Scientist: What surface of the target does the binder cover?

Colleague: A patch of helices and loops, with a little strand, that mixes hydrophobic and charged side chains. It belongs to a DNA2/NAM7 helicase-like C-terminal domain-containing protein from Bacteroides sp. CAG:633. Every structure and outcome here is a computed prediction, not an assay result.

Scientist: The target sequence is: MNLAEGLEDSEFADILVRRVAFLPSEPEPALQSSKVNHAEARIVARLAVAVYHQYDRTSGFCPLSTLGIITPYRSQIALIRKELAATGIPQLNDVLVDTVERFQGSERDVIIYSFCVNRASQLKFLANMTEENGVLIDRKLNVALTRARRQMFMTGVPQLLGQNPVYADLLDEIQGFL

The starting minibinder, of 66 residues, is: ERVRYSRNYNPEILRQRPGIVIRIPARKGGKRYARRVRLDVKPSDSDEEVERKLRALAERVVRESN

The predicted pose of the binder on its target:
């Protein structure tokens, strides 16, 4: 399947020119592990293909500098890597896919973040919540956001993420619900 | 509000996509909507020219929503 031919005209055209965007996903079915989300992994792979072609046509795509992918679980890392391999674009196999902790100290032109929240109880694992100057912040999310030199794309289940006040504020600010 | 949406687009990338249809947020009756509008950015446009074009589209969206 040639995924590249359809992406520019319809699915991601507006998103690819944004600094920040959020793409809604669906929860993983209840009988599956809460530490994987196939909908998000497919969204990530489709975005990665679109990013590859945008950069390949301009300044060039370099797997070590152009794109990085962040997600909280090893099982989701494995699933994302499987979906990247299925794209048939060899350079995507060399893209770093890791947790925010393992990604710290690295920067990329583009970061794609898969929250992989299928149940509200997982929000405590994702967040490192603290209060600074009367404002609630998430230190892990802040680290992820600072890894992106040019563009940051996120995917997750908005009705679950929105139960955390920091993520609700983030989603409102992005206006990614267009 | 208008400043936020224009700052969410990257002028360098927009110059590579002439004639792109973008989504500009709008409000009507206190509810948020997205308007799909064509942006005519040329490769020779400066960052300032790109930002002016985005502002002009936002102002047009507001006028047409009233």
């Amino acid at each position: 399947m040639n995924l590249a031919e359809g992406l520019e005209d319809s699915e991601f055209a507006d998103i690819l020119v944004r600094r920040v965007a959020f793409l809604p996903s669906e929860p993983e079915p209840a009988l599956q592990s809460s530490k994987v989300n196939h909908a998000e992994a497919r969204i990530v792979a489709r975005l990665a293909v679109a990013v590859y072609h945008q950069y390949d046509r301009t300044s060039g795509f370099c797997p070590l500098s152009t794109l990085g992918i962040i997600t909280p679980y090893r099982s989701q890392i494995a699933l994302i890597r499987k979906e990247l391999a299925a794209t048939g674009i060899p350079q995507l196999n060399d893209v770093l896919v890791d947790t925010v902790e393992r990604f710290q100290g690295s920067e990329r032109d583009v970061i794609i973040y898969s929250f992989c929240v299928n149940r509200a109880s997982q929000l405590k694992f994702l967040a490192n919540m603290t209060e600074e100057n009367g404002v609630l912040i998430d230190r892990k999310l802040n680290v992820a956001l600072t890894r992106a030199r040019r563009q940051m794309f996120m995917t997750g289940v908005p009705q679950l993420l929105g139960q955390n006040p920091v993520y609700a504020d983030l989603l409102d600010e992005i206006q990614g619900f267009l | 509000e208008r400043v936020r949406y224009s700052r969410n687009y990257n002028p360098e990338i927009l110059r590579q996509r002439p004639g792109i249809v973008i989504r500009i947020p709008a409000r009507k009756g206190g509810k948020r909507y997205a308007r799909r509008v064509r942006l005519d950015v040329k490769p020779s446009d400066s960052d300032e020219e790109v930002e002016r074009k985005l502002r002009a589209l936002a102002e047009r969206v507001v006028r047409e929503s009233n």

Calling the best design so far the template, what do N10D, in a loop, and I22R, in the first strand, do to it?

Colleague: Predicted binding is weaker. Both edits add charge, but neither design has a reliable placement on the target, so contacts cannot explain the difference.

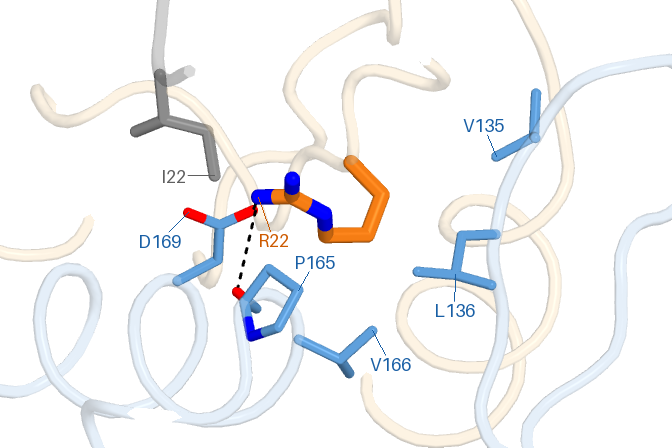
I22R with target Val135, Leu136 and Asp169, showing the old side chain in gray, the new in orange and target residues in blue. Only one of the repeated predictions is pictured each time, with dashes for its possible hydrogen bonds; some don't hold up in repeat predictions, and the text doesn't count them.

Scientist: What about N8I, in a loop, with I13A, in the first helix?

Colleague: This mutant is more likely to bind, by the model, and becomes the template. It now has a defined pose: binder Ile8 rests against target Phe177 and forms a main-chain hydrogen bond with target Arg19, while binder Ala13 meets target Val17. A nonpolar side chain plausibly suits the aromatic ring, and a small one may fit better beside the valine, but neither edit is tested alone.

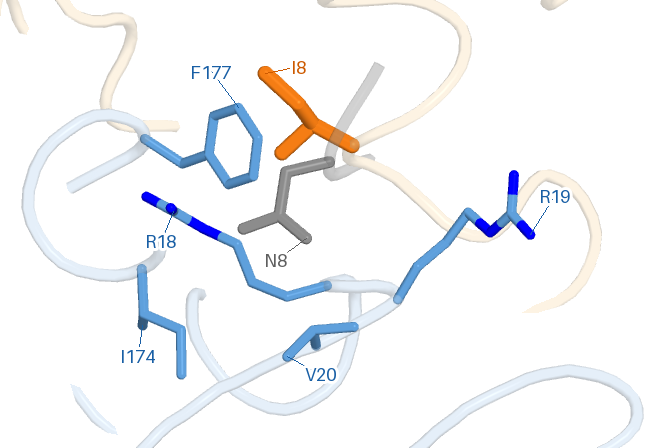
N8I with target Arg18, Arg19 and Phe177.

Scientist: And I8N with Q16K, in the first helix?

Colleague: The pair is predicted to be strongly deleterious, and the pose becomes uncertain. Asparagine puts a polar group back where Ile8 meets target Phe177, and lysine replaces a glutamine that hydrogen-bonds to target Thr58. Either could be costly.

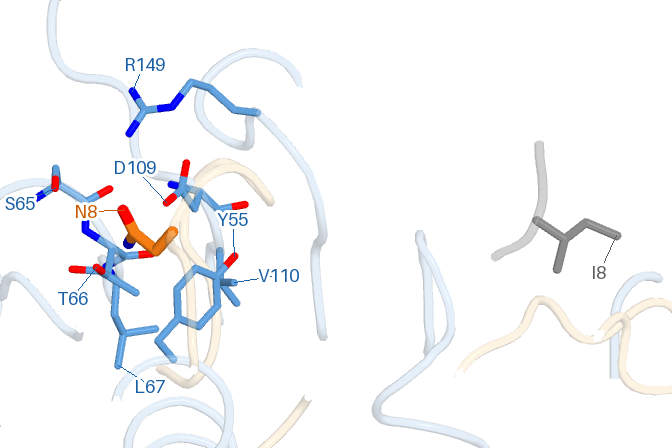
I8N with target Tyr55, Ser65 and Asp109.

Scientist: How do the loop edit R17H and the strand edit I22H fare?

Colleague: The mutant is expected to be a much weaker binder, with no dependable pose. The template's Arg17 lies against target Leu16 and hydrogen-bonds to target Gln54, a reach that histidine may lack. Binder Ile22 only grazes target Asp14 and Val17, though it could matter to the fold.

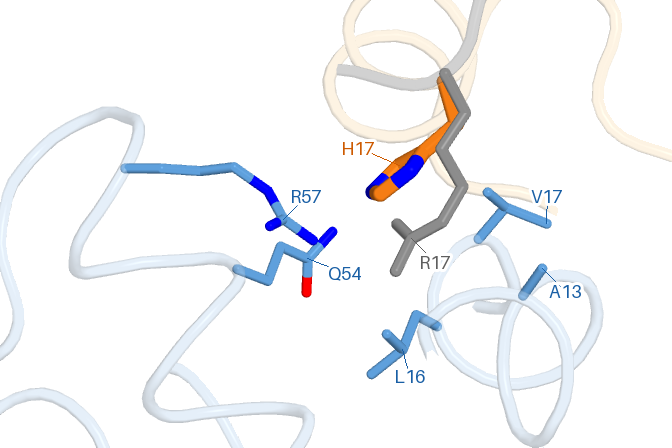
R17H with target Leu16, Val17 and Gln54.

Scientist: What happens with R7L, in a loop, and R23K, in the first strand?

Colleague: Predicted binding is far weaker, and the placement is unresolved. Binder Arg7 only brushes target Arg19, whereas binder Arg23 sits against target Asp14 and makes hydrogen bonds involving backbone with target Asp14 and Arg18. Lysine keeps the charge but lacks arginine's broad hydrogen-bonding group, which may be part of the cost.

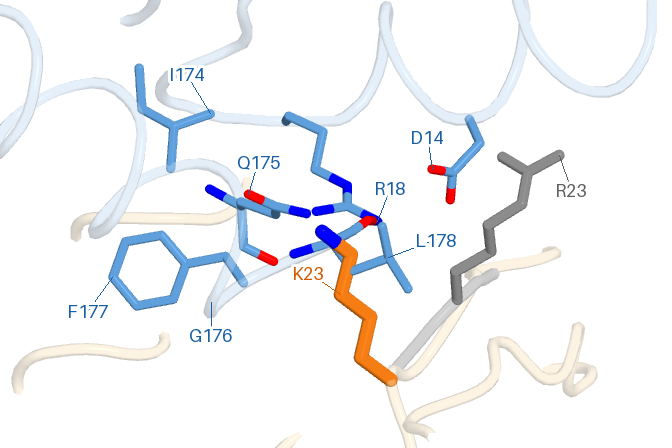
R23K with target Asp14, Arg18 and Phe177.

Scientist: And the aromatic loop edits R4F and Y9W?

Colleague: They are inferior by the score, leaving no trustworthy pose. Binder Arg4 has just a glancing contact with target Phe177, while binder Tyr9 nestles against target Val17 and Arg18. Tryptophan's larger ring may fit poorly there.

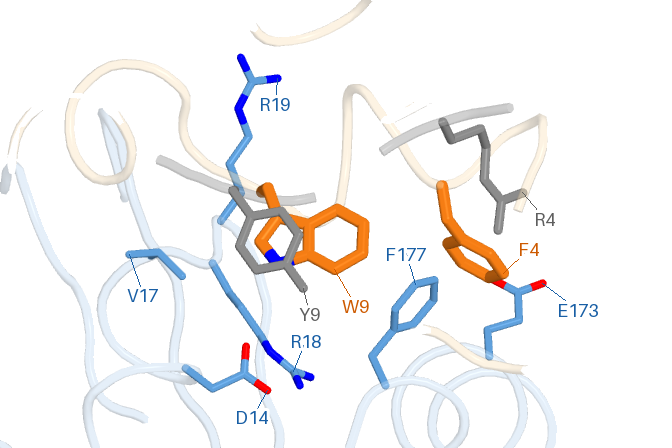
Y9W and R4F with target Val17, Arg18 and Phe177.

Scientist: What about Y9F, N10D and R23E together?

Colleague: That mutant is far less likely to bind, by the model, which cannot place it reliably. Binder Tyr9 loses its hydroxyl. Binder Asn10, which hydrogen-bonds main chain to main chain with target Val17 and touches target Gln151, turns acidic. So does binder Arg23, next to target Asp14, where repulsion is a plausible contributor.

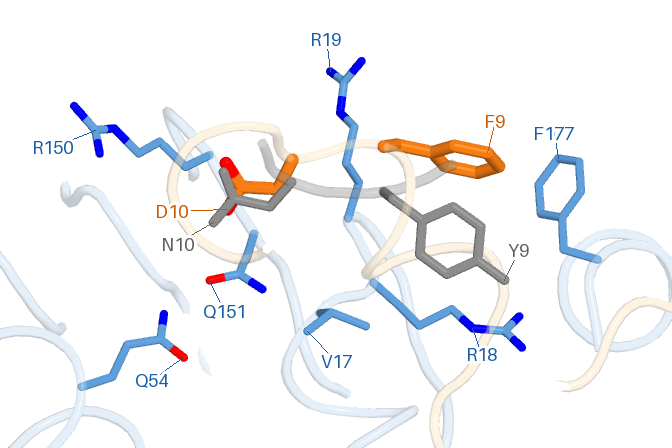
Y9F and N10D with target Val17, Arg18 and Gln151.

Scientist: Suppose the first strand takes I20M and R23L.

Colleague: A much weaker binder is expected, with an uncertain pose. Flexible methionine replaces the branched isoleucine lying on target Val17, and leucine offers target Asp14 neither a positive charge nor side-chain hydrogen bonds. Both changes may hurt.

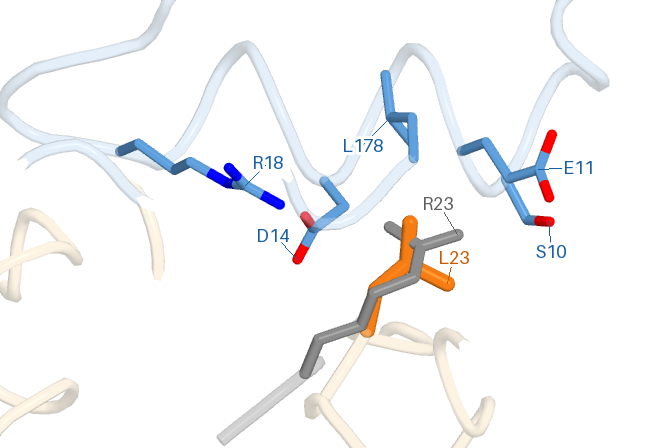
R23L with target Glu11, Asp14 and Arg18.

Scientist: What do R17Y and G29D, in loops, do with A58F, in the second helix?

Colleague: Predicted binding is far stronger, and all three enter the template. Where binder Arg17 contacts target Leu16 and Gln54, the new tyrosine lies on target Ala13 and Val17. Binder Ile20 also gains contact with target Ala13. The ring may cover this hydrophobic patch better. Binder positions 29 and 58 have no lasting target contact before or after, but could contribute through the fold.

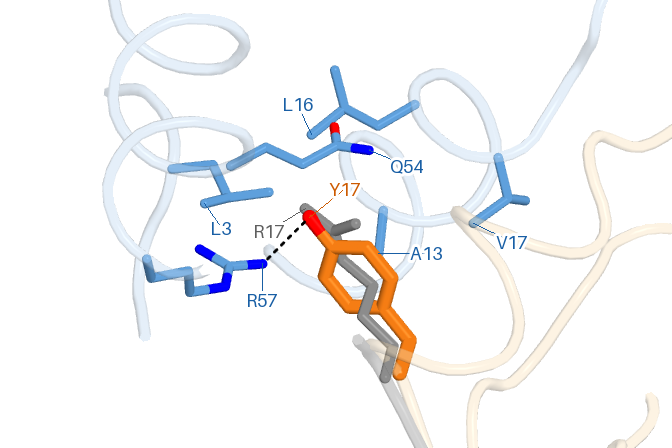
R17Y with target Ala13, Val17 and Gln54.

Scientist: How about Y9E, N10H and F58S?

Colleague: They are predicted to be highly deleterious, and no clear pose remains. In this template, Tyr9 lies against target Val17 and Arg18 and hydrogen-bonds to the latter, while binder Asn10 hydrogen-bonds to target Gln151. Glutamate and histidine may not reproduce that fit. Binder Phe58 has no steady contact to lose.

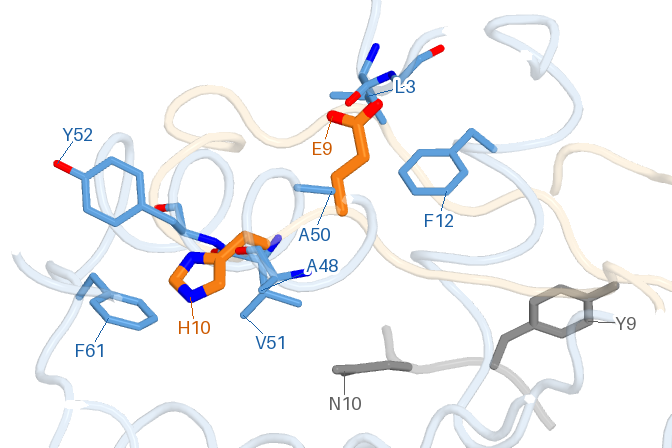
N10H and Y9E with target Phe12, Val51 and Tyr52.

Scientist: And I8L with I22A?

Colleague: The mutant is far inferior by the score and cannot be placed with confidence. The contacts explain little: binder Ile8 bonds to target Arg19 through its main chain, which leucine also has, and binder Ile22 hardly reaches target Asp14. Isoleucine's shape may support the local conformation at either site.

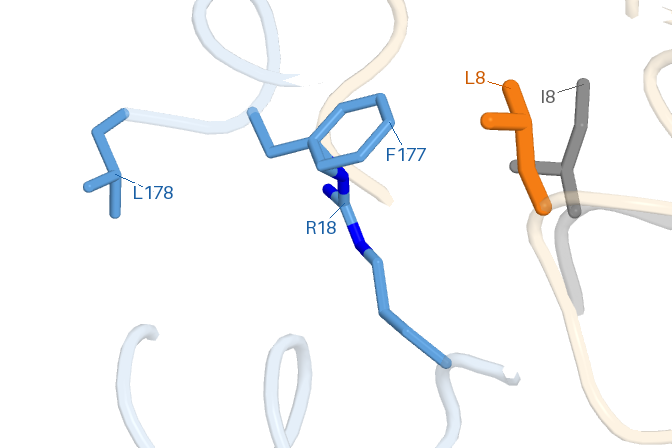
I8L with target Arg18, Phe177 and Leu178.

Scientist: What comes of Y5L, in a loop, and E12Y, in the first helix?

Colleague: Predicted binding is much weaker. Binder Glu12 forms a salt bridge with target Arg150. The new tyrosine instead leans on target Tyr55 and Arg150 and hydrogen-bonds to target Thr58 and Ser59, which may not repay the lost charge pair. Binder position 5 has no persistent contact either way, though an indirect effect is possible.

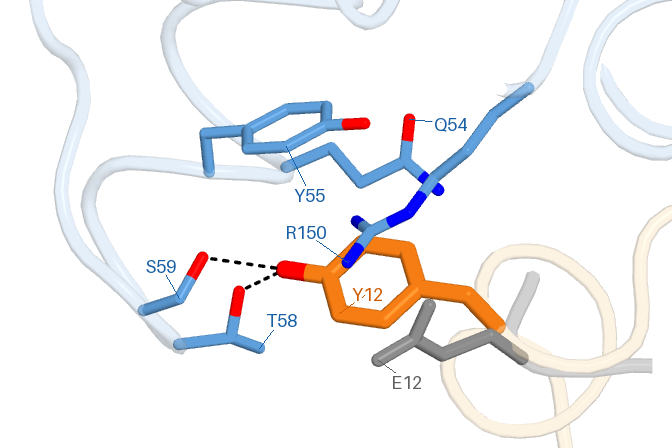
E12Y with target Tyr55, Thr58, Ser59 and Arg150.

Scientist: And Y5S, E12F and the first-strand edit P25G?

Colleague: By the model, binding is far less likely, and the pose is unclear. Phenylalanine cannot form the salt bridge to target Arg150. Glycine removes the proline ring resting on target Phe177 and may also loosen the binder's backbone.

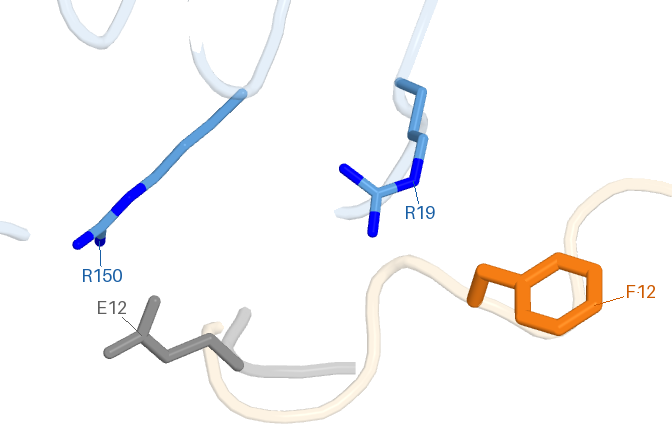
E12F with target Arg19 and Arg150.

Scientist: What about I8V, R23E and, in the second strand, R36Y?

Colleague: This is expected to be a far weaker binder, without a settled placement. The template pairs its Arg23 with target Asp14 and its Arg36 with target Glu11. Reversing one charge and removing the other probably suits these acids badly, though the valine's share is unknown.

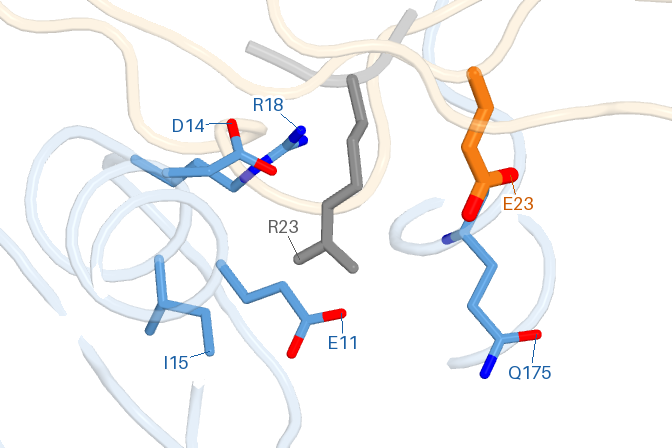
R23E with target Glu11, Asp14 and Arg18.

Scientist: How does Y9H with Q16K compare?

Colleague: It is greatly inferior by the score, and its pose is unreliable. Histidine may be too small and polar to replace binder Tyr9 against target Val17 and Arg18. Binder Gln16 only skims target Gln54, Arg57 and Thr58 here, but lysine could be repelled by that arginine.

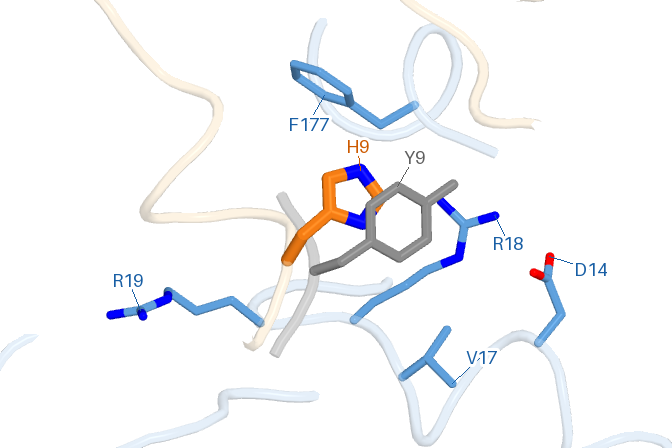
Y9H with target Val17, Arg18 and Arg19.

Scientist: And P11F with E12D, both in the first helix?

Colleague: The pair is predicted to be strongly beneficial and joins the template. Binder Asp12 keeps the salt bridge to target Arg150 with a shorter side chain. Binder Pro11 brushes target Arg19, whereas its replacement has no steady contact, and binder Pro25 gains contact with target Leu178. The helix may sit better, but the contacts do not fully explain so large a gain or say which edit provides it.

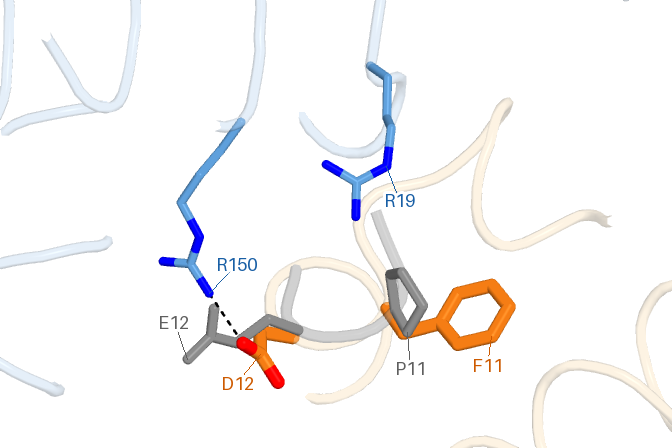
E12D and P11F with target Arg19 and Arg150.

Scientist: What do A13S and R36K do?

Colleague: Predicted binding is far weaker. Serine still touches target Val17, but is more polar than alanine, and lysine loses the arginine's packing and salt bridge with target Glu11. The binder shifts, and its Tyr9, Asn10 and Asp12 lose their polar links to target Arg18, Gln151 and Arg150, respectively. Even conservative edits can apparently unsettle distant contacts.

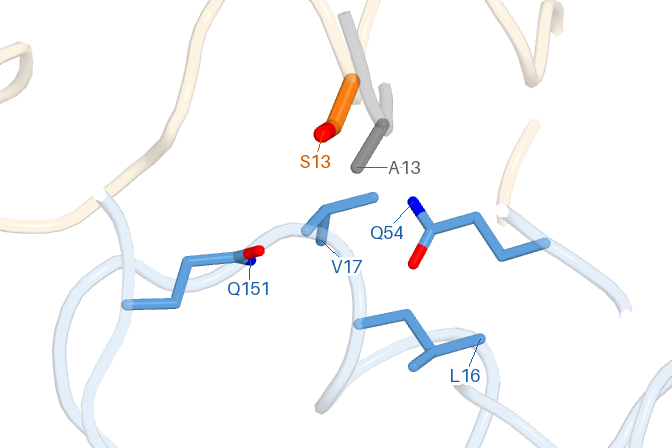
A13S with target Leu16, Val17 and Gln151.

Scientist: Which design is best overall?

Colleague: The one carrying N8I, P11F, E12D, I13A, R17Y, G29D and A58F. It is expected to bind far more strongly than the start, and its interface is confidently predicted.

Its sequence is: ERVRYSRIYNFDALRQYPGIVIRIPARKDGKRYARRVRLDVKPSDSDEEVERKLRALFERVVRESN

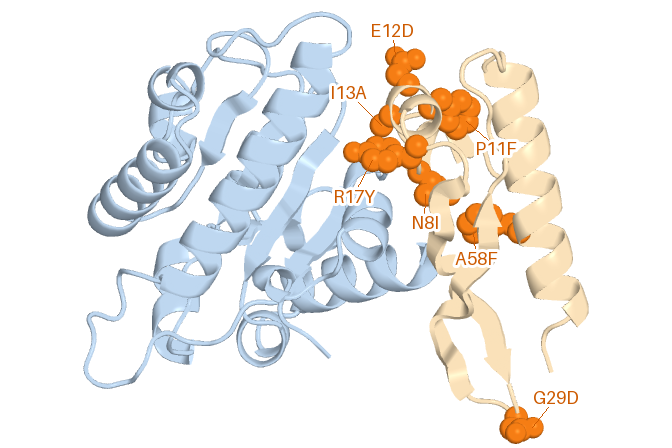
The whole final complex, with the target pale blue, the binder pale orange and side chains that differ from the start as orange spheres.

Scientist: So what does this target want from a binder?

Colleague: The predictions favor nonpolar cover for target Val17, supplied by binder Tyr9, Ala13, Leu14, Tyr17 and Ile20, with the last two also covering target Ala13. Binder Ile8 and Pro25 provide a second hydrophobic contact at target Phe177. The main chain of binder Ile8 and Asn10 hydrogen-bonds to target Arg19 and Val17, while binder Tyr9, Asn10, Gln16 and Tyr17 offer hydrogen bonds to target Arg18, Gln151, Arg57 and Gln54, respectively.

Around these, they favor complementary charges: an acid at binder position 12 for target Arg150, and arginines at binder positions 23 and 36 for target Asp14 and Glu11. They disfavor mutants that remove those charges, swap either arginine for lysine, or replace binder Ile8, Tyr9 or Asn10. Because the edits always come in groups, each single-position preference remains an inference.